# A minibinder on the helical surface of DinB

The surface covered by this binder is mostly helical, with lysine and arginine side chains set among polar, acidic and hydrophobic ones and a loop along its edge. It belongs to the putative damage-inducible protein DinB from Marinoscillum. The binder has 73 residues and meets the target with three helices.

Target sequence: MNLREIIDQLNEVYDGEPWFGNSISTYLQEIEPELLSKHLGTGHSIGQIISHMIAWREYVIGKLTGLDLKIEVGGENDWESRQFEPADKTELYSKFKSTQKRLNSLLSEHTDELLGKTVPNHTITFEKLLCGIIQHDIYHLGQIYLLKSSK

Starting binder: QSIFYLFFGGSHGKNPELEEMFDEMAEEADDTTDYLYDEALKEGDLELYEVAQDYEDIMLKFFARFGKFILSQ

A model of the two together, with the target as the first chain:
């Protein structure tokens, strides 16, 4: 997969017409704000999952630019412990959209040569990292959709 | 599109001049946010990146309150 195809997939999942259902943008715009606190058992709420998705997009941005945007797995900057309220919907949507703008801007400045490079402080390539963030978004969208539909 | 316009999604207001002011301010805030992020990422400047994040957070809070006030009219 070349970089152009990866960028196209990133945008398709975010605000295009992905074959699996609603894009991230459509889903975040249409979700009832009261659902942000919804969770199953001791699991993460919908708001916490959205915040987690944003955090890992920031991580990718950091790896692309050499910024030290660290995530401690399981820590507060990975999974926010706060309770998300209905008023927080706009913040989550806006921050998510902001990460999409930054990813598009950054990736547009690279060539296919990026894909073969090793991610700083990792053993994986940027191809794996970028495909990974797309997969991560889709995985968590599936969780959010299931939570929304659960009784 | 501006990340701040969402506060008015689908609503109508009784004060169109105030709504227009909101829209103009949101557009300027979005441009400023984009500029700060773009400069920080271009230079690899973590401190400026954090400034961009702070500005974004402050403006989101501001427009949340301003939008709420407008909708209460």
């Amino acid at each position: 997969m070349n970089l152009r195809e990866i960028i196209d997939q990133l945008n398709e999942v975010y605000d295009g017409e992905p074959w699996f259902g609603n894009s991230i943008s459509t889903y975040l715009q249409e979700i009832e704000p009261e659902l942000l606190s919804k969770h199953l058992g001791t699991g993460h709420s919908i708001g916490q999952i959205i915040s987690h998705m944003i955090a890992w997009r920031e991580y990718v941005i950091g790896k692309l630019t050499g910024l030290d945007l660290k995530i401690e797995v399981g820590g507060e900057n990975d999974w926010e412990s706060r309770q998300f309220e209905p008023a927080d919907k706009t913040e989550l949507y806006s921050k998510f959209k902001s990460t999409q703008k930054r990813l598009n801007s950054l990736l547009s400045e690279h060539t296919d040569e990026l894909l073969g490079k090793t991610v700083p402080n990792h053993t994986i390539t940027f191809e794996k990292l970028l495909c990974g963030i797309i997969q991560h978004d889709i995985y968590h969208l599936g969780q959010i959709y299931l939570l929304k539909s659960s009784k | 599109q501006s990340i701040f316009y969402l506060f008015f999604g689908g609503s109508h207001g009784k004060n169109p001049e105030l709504e227009e002011m909101f829209d103009e301010m949101a557009e300027e805030a979005d441009d400023t946010t984009d500029y700060l992020y773009d400069e920080a990422l271009k230079e690899g400047d973590l401190e400026l990146y954090e400034v961009a994040q702070d500005y974004e957070d402050i403006m989101l809070k501001f427009f949340a309150r301003f939008g709420k006030f407008i909708l209460s009219q």

All structures and outcomes here come from computer predictions of the interface, and none has been measured in a laboratory. Each variant is made from the best design so far and compared with it.

## Binder helices 1 and 3

Q: What does Y49→V do in the binder's helix 3?

A: It is expected to reduce affinity, so the starting design stays. Y49 hydrogen-bonds to the target's E58 and lies against its I61, L67 and L69, whereas the valine variant cannot be placed reliably on the target. Valine is hydrophobic but short and has no hydroxyl, so it probably cannot serve this mixed polar and nonpolar patch.

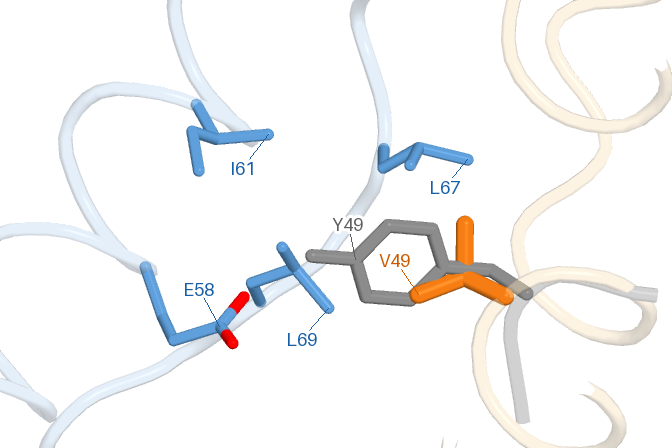
Y49→V laid onto the earlier pose, with the old side chain in gray, the new one in orange and target residues E58, I61, L67 and L69 in blue. Each close-up shows one of several predicted models, with close polar atoms joined by dashes; the text goes by what most predictions agree on, which may be fewer bonds.

Q: How does F7→D fare in helix 1?

A: This variant comes out behind in the prediction and is dropped. F7 rests on the target's T90, and with aspartate the binding arrangement becomes uncertain. A likely reason is that a carboxylate gives up its surrounding water much less readily than a phenyl ring does.

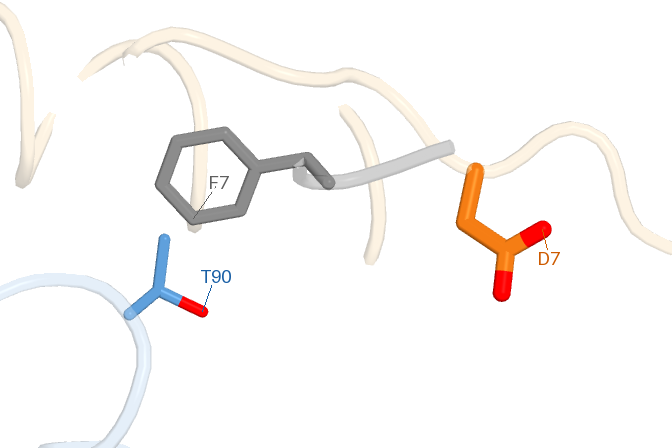
F7→D laid onto the earlier pose, beside target residue T90.

Q: What happens when L6→I in helix 1 is paired with E56→Q in helix 3?

A: The pair is expected to enhance affinity greatly, and both substitutions are carried forward. L6 touches the target's Y93, while I6 also reaches its Q29 and makes a backbone hydrogen bond to its K89. E56 hydrogen-bonds to the target's S98, whereas the neutral Q56 only grazes S94, K95 and S98.

Elsewhere, binder I3 leaves target S94 and K97, and binder F7, D34 and L60 gain packing against target Y93, K101 and E91, respectively. Isoleucine's branched shape may seat helix 1 differently, and removing a charge at position 56 may also matter, but neither substitution can be credited alone.

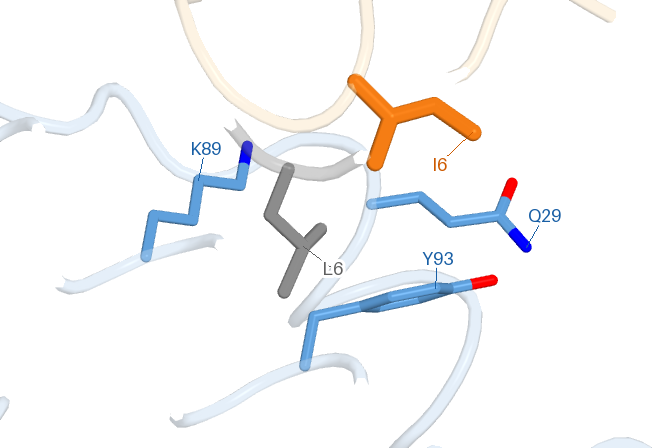
L6→I with target residues Q29, K89 and Y93, the old binder laid onto the new pose.

Q: What is the effect of F7→L in helix 1?

A: The calculation favors it, and it joins the best design so far. Leucine keeps phenylalanine's contacts with the target's T90 and Y93 and adds K89, while binder L60 settles against T90. It preserves the nonpolar character that aspartate lacks, and it may fit this spot more easily than a rigid ring.

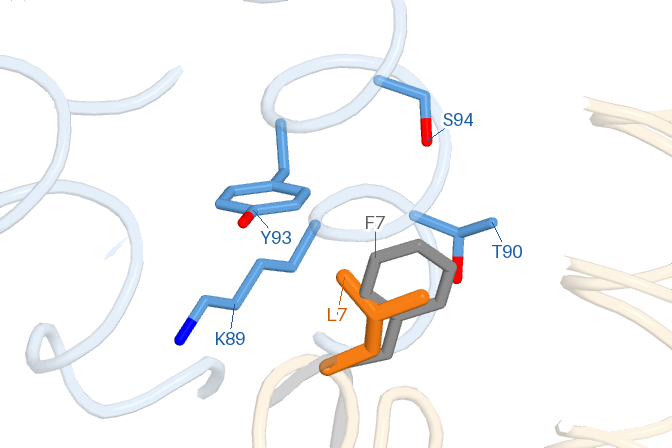
F7→L with target residues K89, T90, Y93 and S94.

Q: How does F63→N in helix 3 compare?

A: It comes out about level in the prediction and is not kept. F63 only brushes the target's T90, and asparagine makes no lasting contact. Binder F8 gains a contact with T90 as binder L60 loses its own. Position 63 seems to contribute little to the interface.

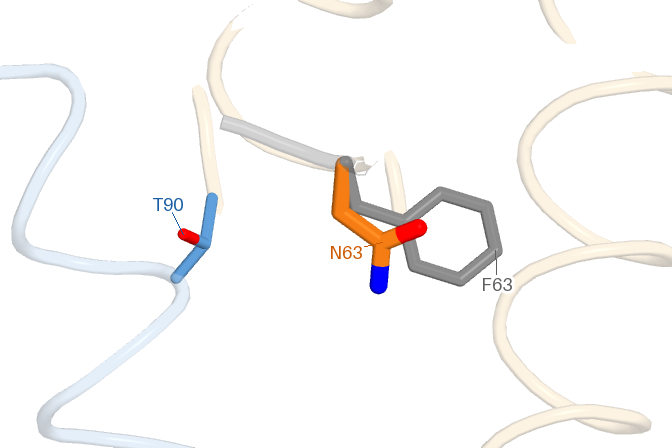
F63→N near target residue T90.

## Helix 2 and the target's basic side chains

Q: What follows from D34→Y in the binder's helix 2?

A: The variant is far inferior by the score, so D34 stays. Aspartate both lies against the target's K101 and forms a salt bridge with it. Tyrosine still touches the lysine but cannot pair with its positive charge, which suggests that contact alone is not enough here.

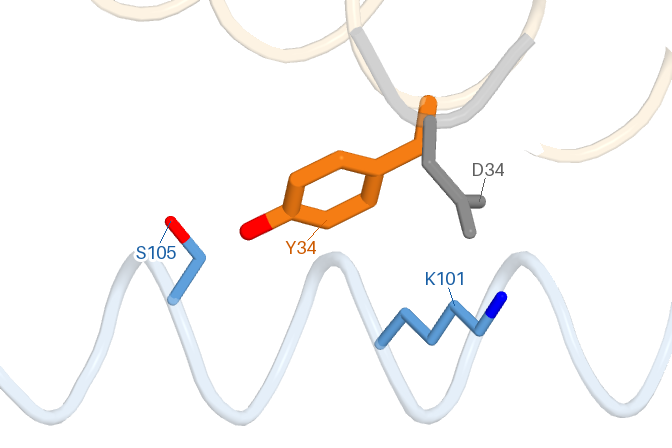
D34→Y with target residues K101 and S105.

Q: What about Y37→R together with D38→E, also in helix 2?

A: The calculation strongly disfavors the pair, and neither is kept. Y37 leans on the target's R102 and D38 skims its S105, but the variant has no dependable placement. An arginine facing R102 could be repelled, although that effect cannot be separated from the lengthening of the acid at position 38.

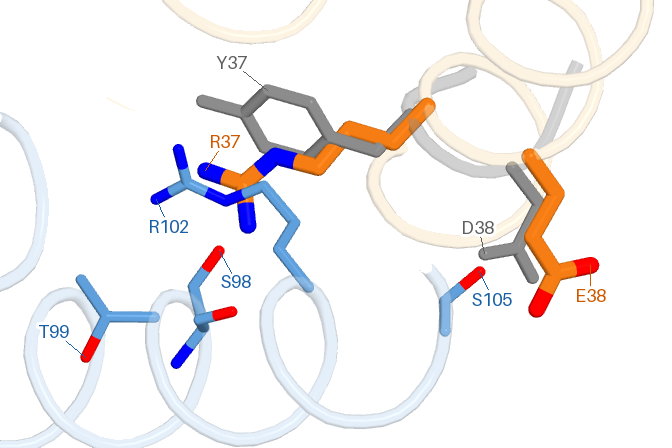
Y37→R and D38→E laid onto the earlier pose, with target residues S98, T99, R102 and S105.

Q: How does D30→E fare, earlier in the same helix?

A: It is expected to help and is carried forward. D30 forms a salt bridge with the target's K101. Glutamate keeps that bridge, forms another with the target's K97 and also lies against that lysine. Since the charge is unchanged, the gain probably comes from the reach of an extra methylene group.

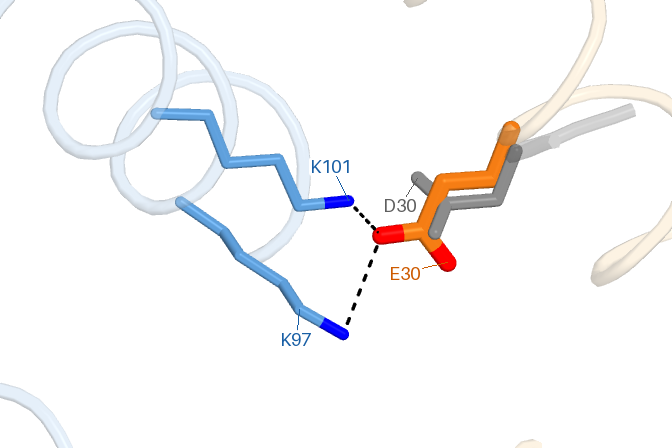
D30→E with target residues K97 and K101.

Q: What does Y37→Q do in helix 2?

A: It falls far behind in the prediction, and Y37 remains. Where tyrosine rests against the target's R102, glutamine makes only glancing contact with R102 and S98. Binder Y49 loses a hydrogen bond to R102, binder D34 and K68 lose packing against target K101 and A87, and binder D57 comes close to the like-charged target E91.

A new salt bridge from binder D38 to R102 does not compensate. Both variants at position 37 fit the idea that an aromatic ring suits the flat, charged end of the target's arginine.

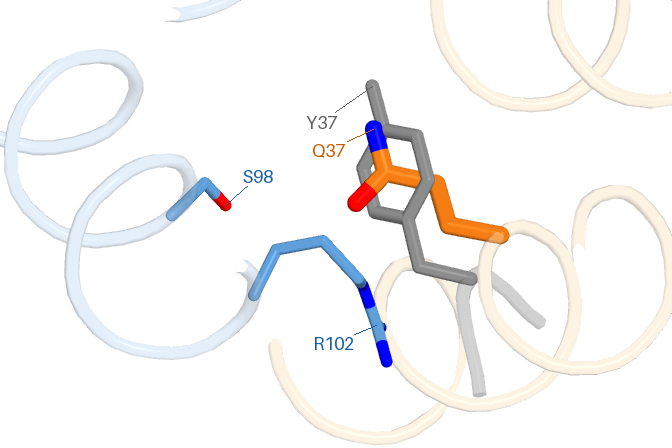
Y37→Q with target residues S98 and R102.

## Helix 1 and the surface around target Y93

Q: What is the result of I6→K in the binder's helix 1?

A: This substitution is expected to reduce affinity sharply and is set aside. I6 fits against the target's Q29 and Y93, with a backbone hydrogen bond to K89, whereas lysine only grazes Q29 and K89. Binder E30 and D34 also lose packing against target K97 and K101. A flexible, positive side chain probably covers Y93 poorly and may be unwelcome near K89.

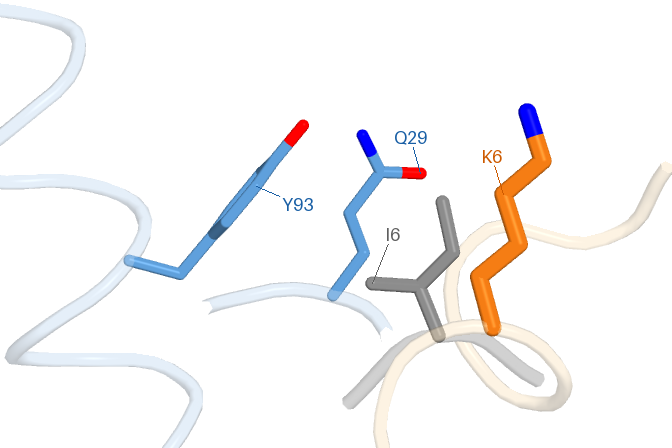
I6→K with target residues Q29 and Y93.

Q: And L7→D, at the neighboring position?

A: The calculation strongly disfavors it, so L7 stays. Leucine sits against the target's T90 and Y93, while aspartate holds no stable contact. Binder I6 also loses its hold on target Q29, K89 and Y93, and binder Q1 and I3 make backbone hydrogen bonds to target K97 and S94, as in the starting design. A nonpolar residue at position 7 appears to help seat this whole stretch of helix 1.

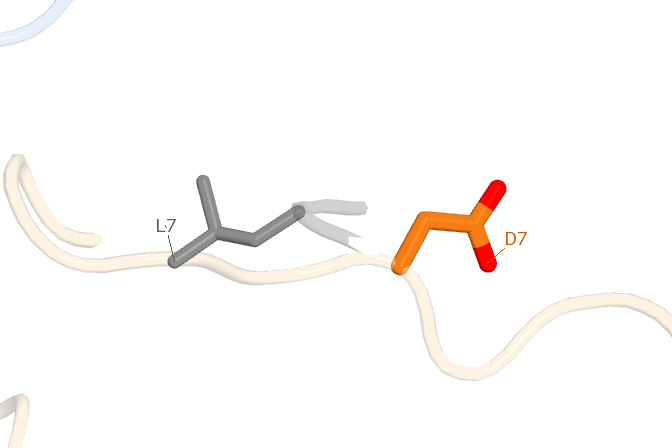
L7→D with the old binder laid onto the new pose and no target residue close enough to be drawn.

## Along the length of helix 2

Q: How does the binder respond to D34→K?

A: The substitution is expected to hurt badly and is not kept. D34 touches the target's K101 and pairs with its charge, but the lysine variant finds no reliable position on the target. Repulsion is the likely cause. Together with the tyrosine variant, this points to a need for negative charge at position 34.

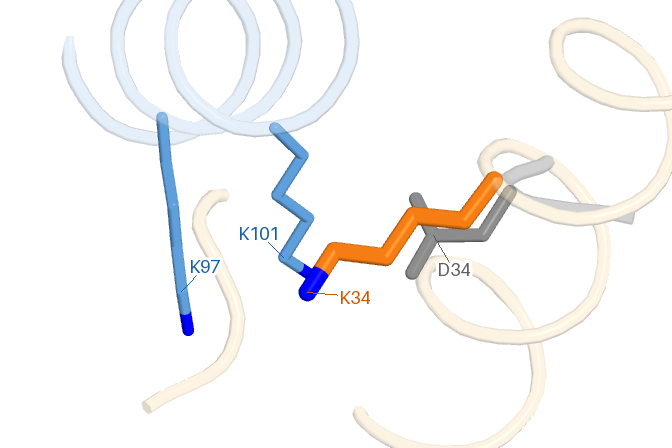
D34→K laid onto the earlier pose, with target residues K97 and K101.

Q: What does L41→Y do farther along the helix?

A: It is inferior by the score, and L41 is retained. Leucine nestles against the target's T65, R102 and L106. Tyrosine keeps those contacts, reaches I61 and L67, and hydrogen-bonds to R102. However, binder Y49 loses its own hydrogen bond to R102, and binder E30 and D34 lose packing against target K97 and K101. The larger ring may gain local contacts at the expense of the overall fit.

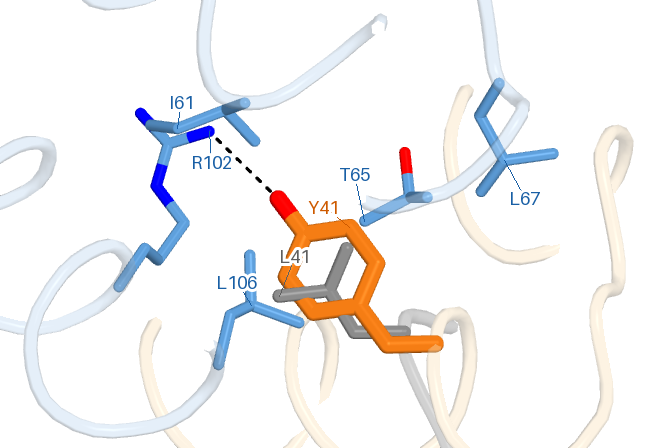
L41→Y with target residues I61, T65, L67, R102 and L106.

Q: What happens with A26→Y, toward the other end of helix 2?

A: The variant comes out ahead in the prediction and becomes the best design so far. Alanine has no consistent contact with the target, while tyrosine reaches far enough to hydrogen-bond to its S94. Extending the interface here seems to outweigh the loss of packing between binder E30 and target K97.

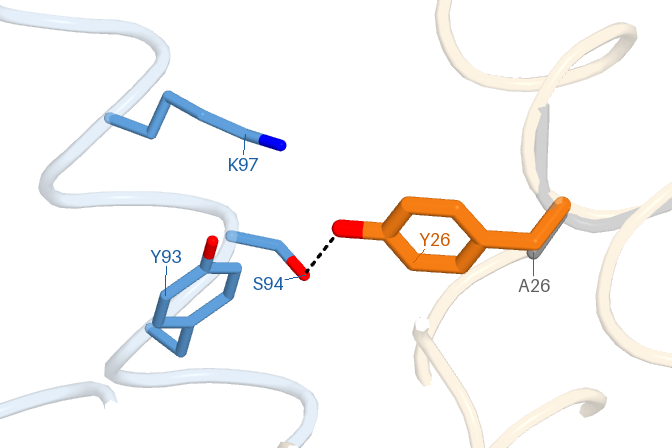
A26→Y with target residues Y93, S94 and K97.

Q: How does Y26→F, which removes the hydroxyl, compare?

A: The two are about equal by the score, so Y26 stays. Phenylalanine gives up the hydrogen bond to the target's S94 and rests on its T90. Binder E30 takes up a hydrogen bond to S94 but loses its salt bridge to target K101, and binder Q56 gains a hydrogen bond to target S98. The ring may matter more than the hydroxyl, or these exchanges may simply cancel.

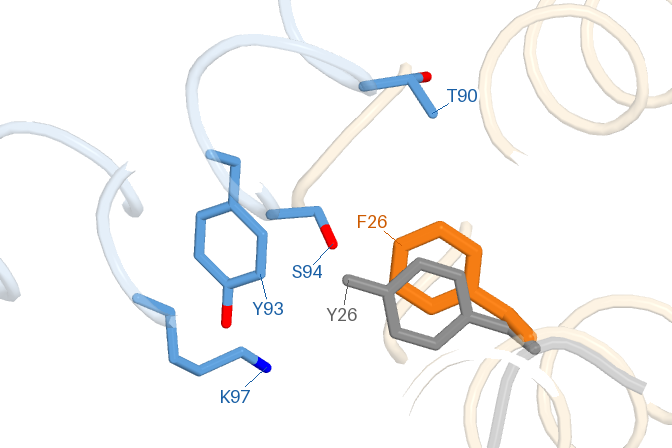
Y26→F with target residues T90, Y93, S94 and K97.

## Helix 1 and the middle of helix 3

Q: What comes of combining I6→A in helix 1 with D57→A in helix 3?

A: Together they are expected to reduce affinity greatly, and neither is adopted. A6 keeps the contact with the target's Q29 and the backbone hydrogen bond to K89 but no longer reaches Y93. A57 loses aspartate's salt bridge to the target's K95 and has no steady partner.

Binder F8, L46 and L60 also come away from target A87, L67 and K95, respectively, although binder E30 regains packing against target K97. The lost nonpolar contact, the lost charge pair or both could be responsible.

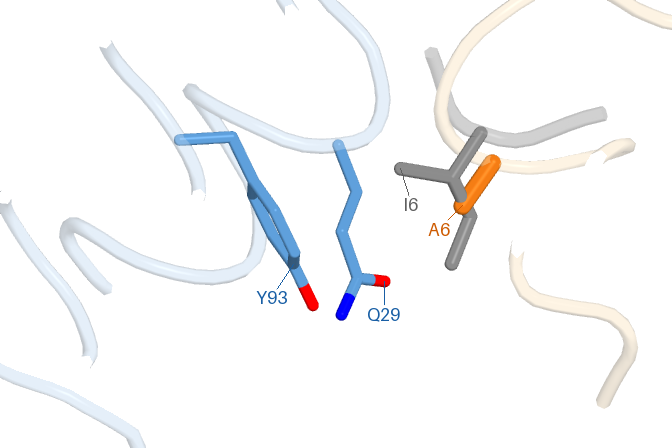
I6→A with target residues Q29 and Y93.

## The whole interface

The best design overall carries L6→I, F7→L, A26→Y, D30→E and E56→Q. It comes out far ahead of the starting design in the prediction, and its interface is modelled with confidence.

Final binder: QSIFYILFGGSHGKNPELEEMFDEMYEEAEDTTDYLYDEALKEGDLELYEVAQDYQDIMLKFFARFGKFILSQ

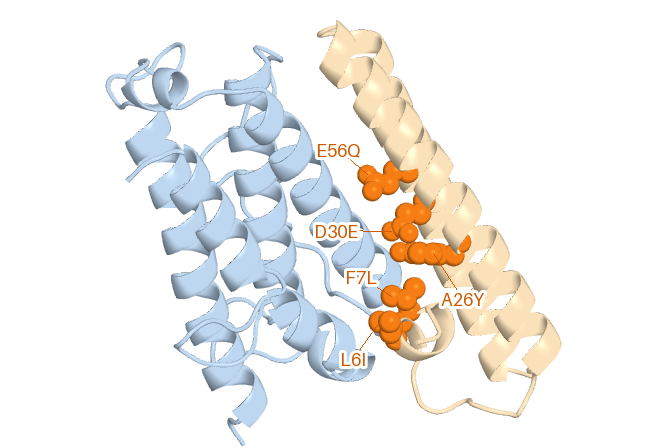
The final complex, with the target in pale blue, the binder in pale orange and the side chains that differ from the start as orange spheres.

On binder helix 1, the predictions favor branched nonpolar side chains at positions 6 and 7, against the target's Y93 and its neighbors. On helix 2, they favor an aromatic ring at 26, glutamate at 30 to reach target K97 and K101, and aspartate at 34 to pair with K101. Farther along, they prefer tyrosine at 37 against target R102 and leucine at 41 beside target T65 and L106.

On helix 3, they favor tyrosine at 49, which offers a hydroxyl to target E58 and a ring to target L67 and L69. Binder Q56 and the salt bridge from binder D57 to target K95 belong to the favored design, though their separate contributions are untested, and position 63 tolerates asparagine.

The predictions argue against lysine at 6 or aspartate at 7, against losing the negative charge at 34, against giving up the rings at 37 and 49, and against enlarging 41 to tyrosine, even though that adds local contacts.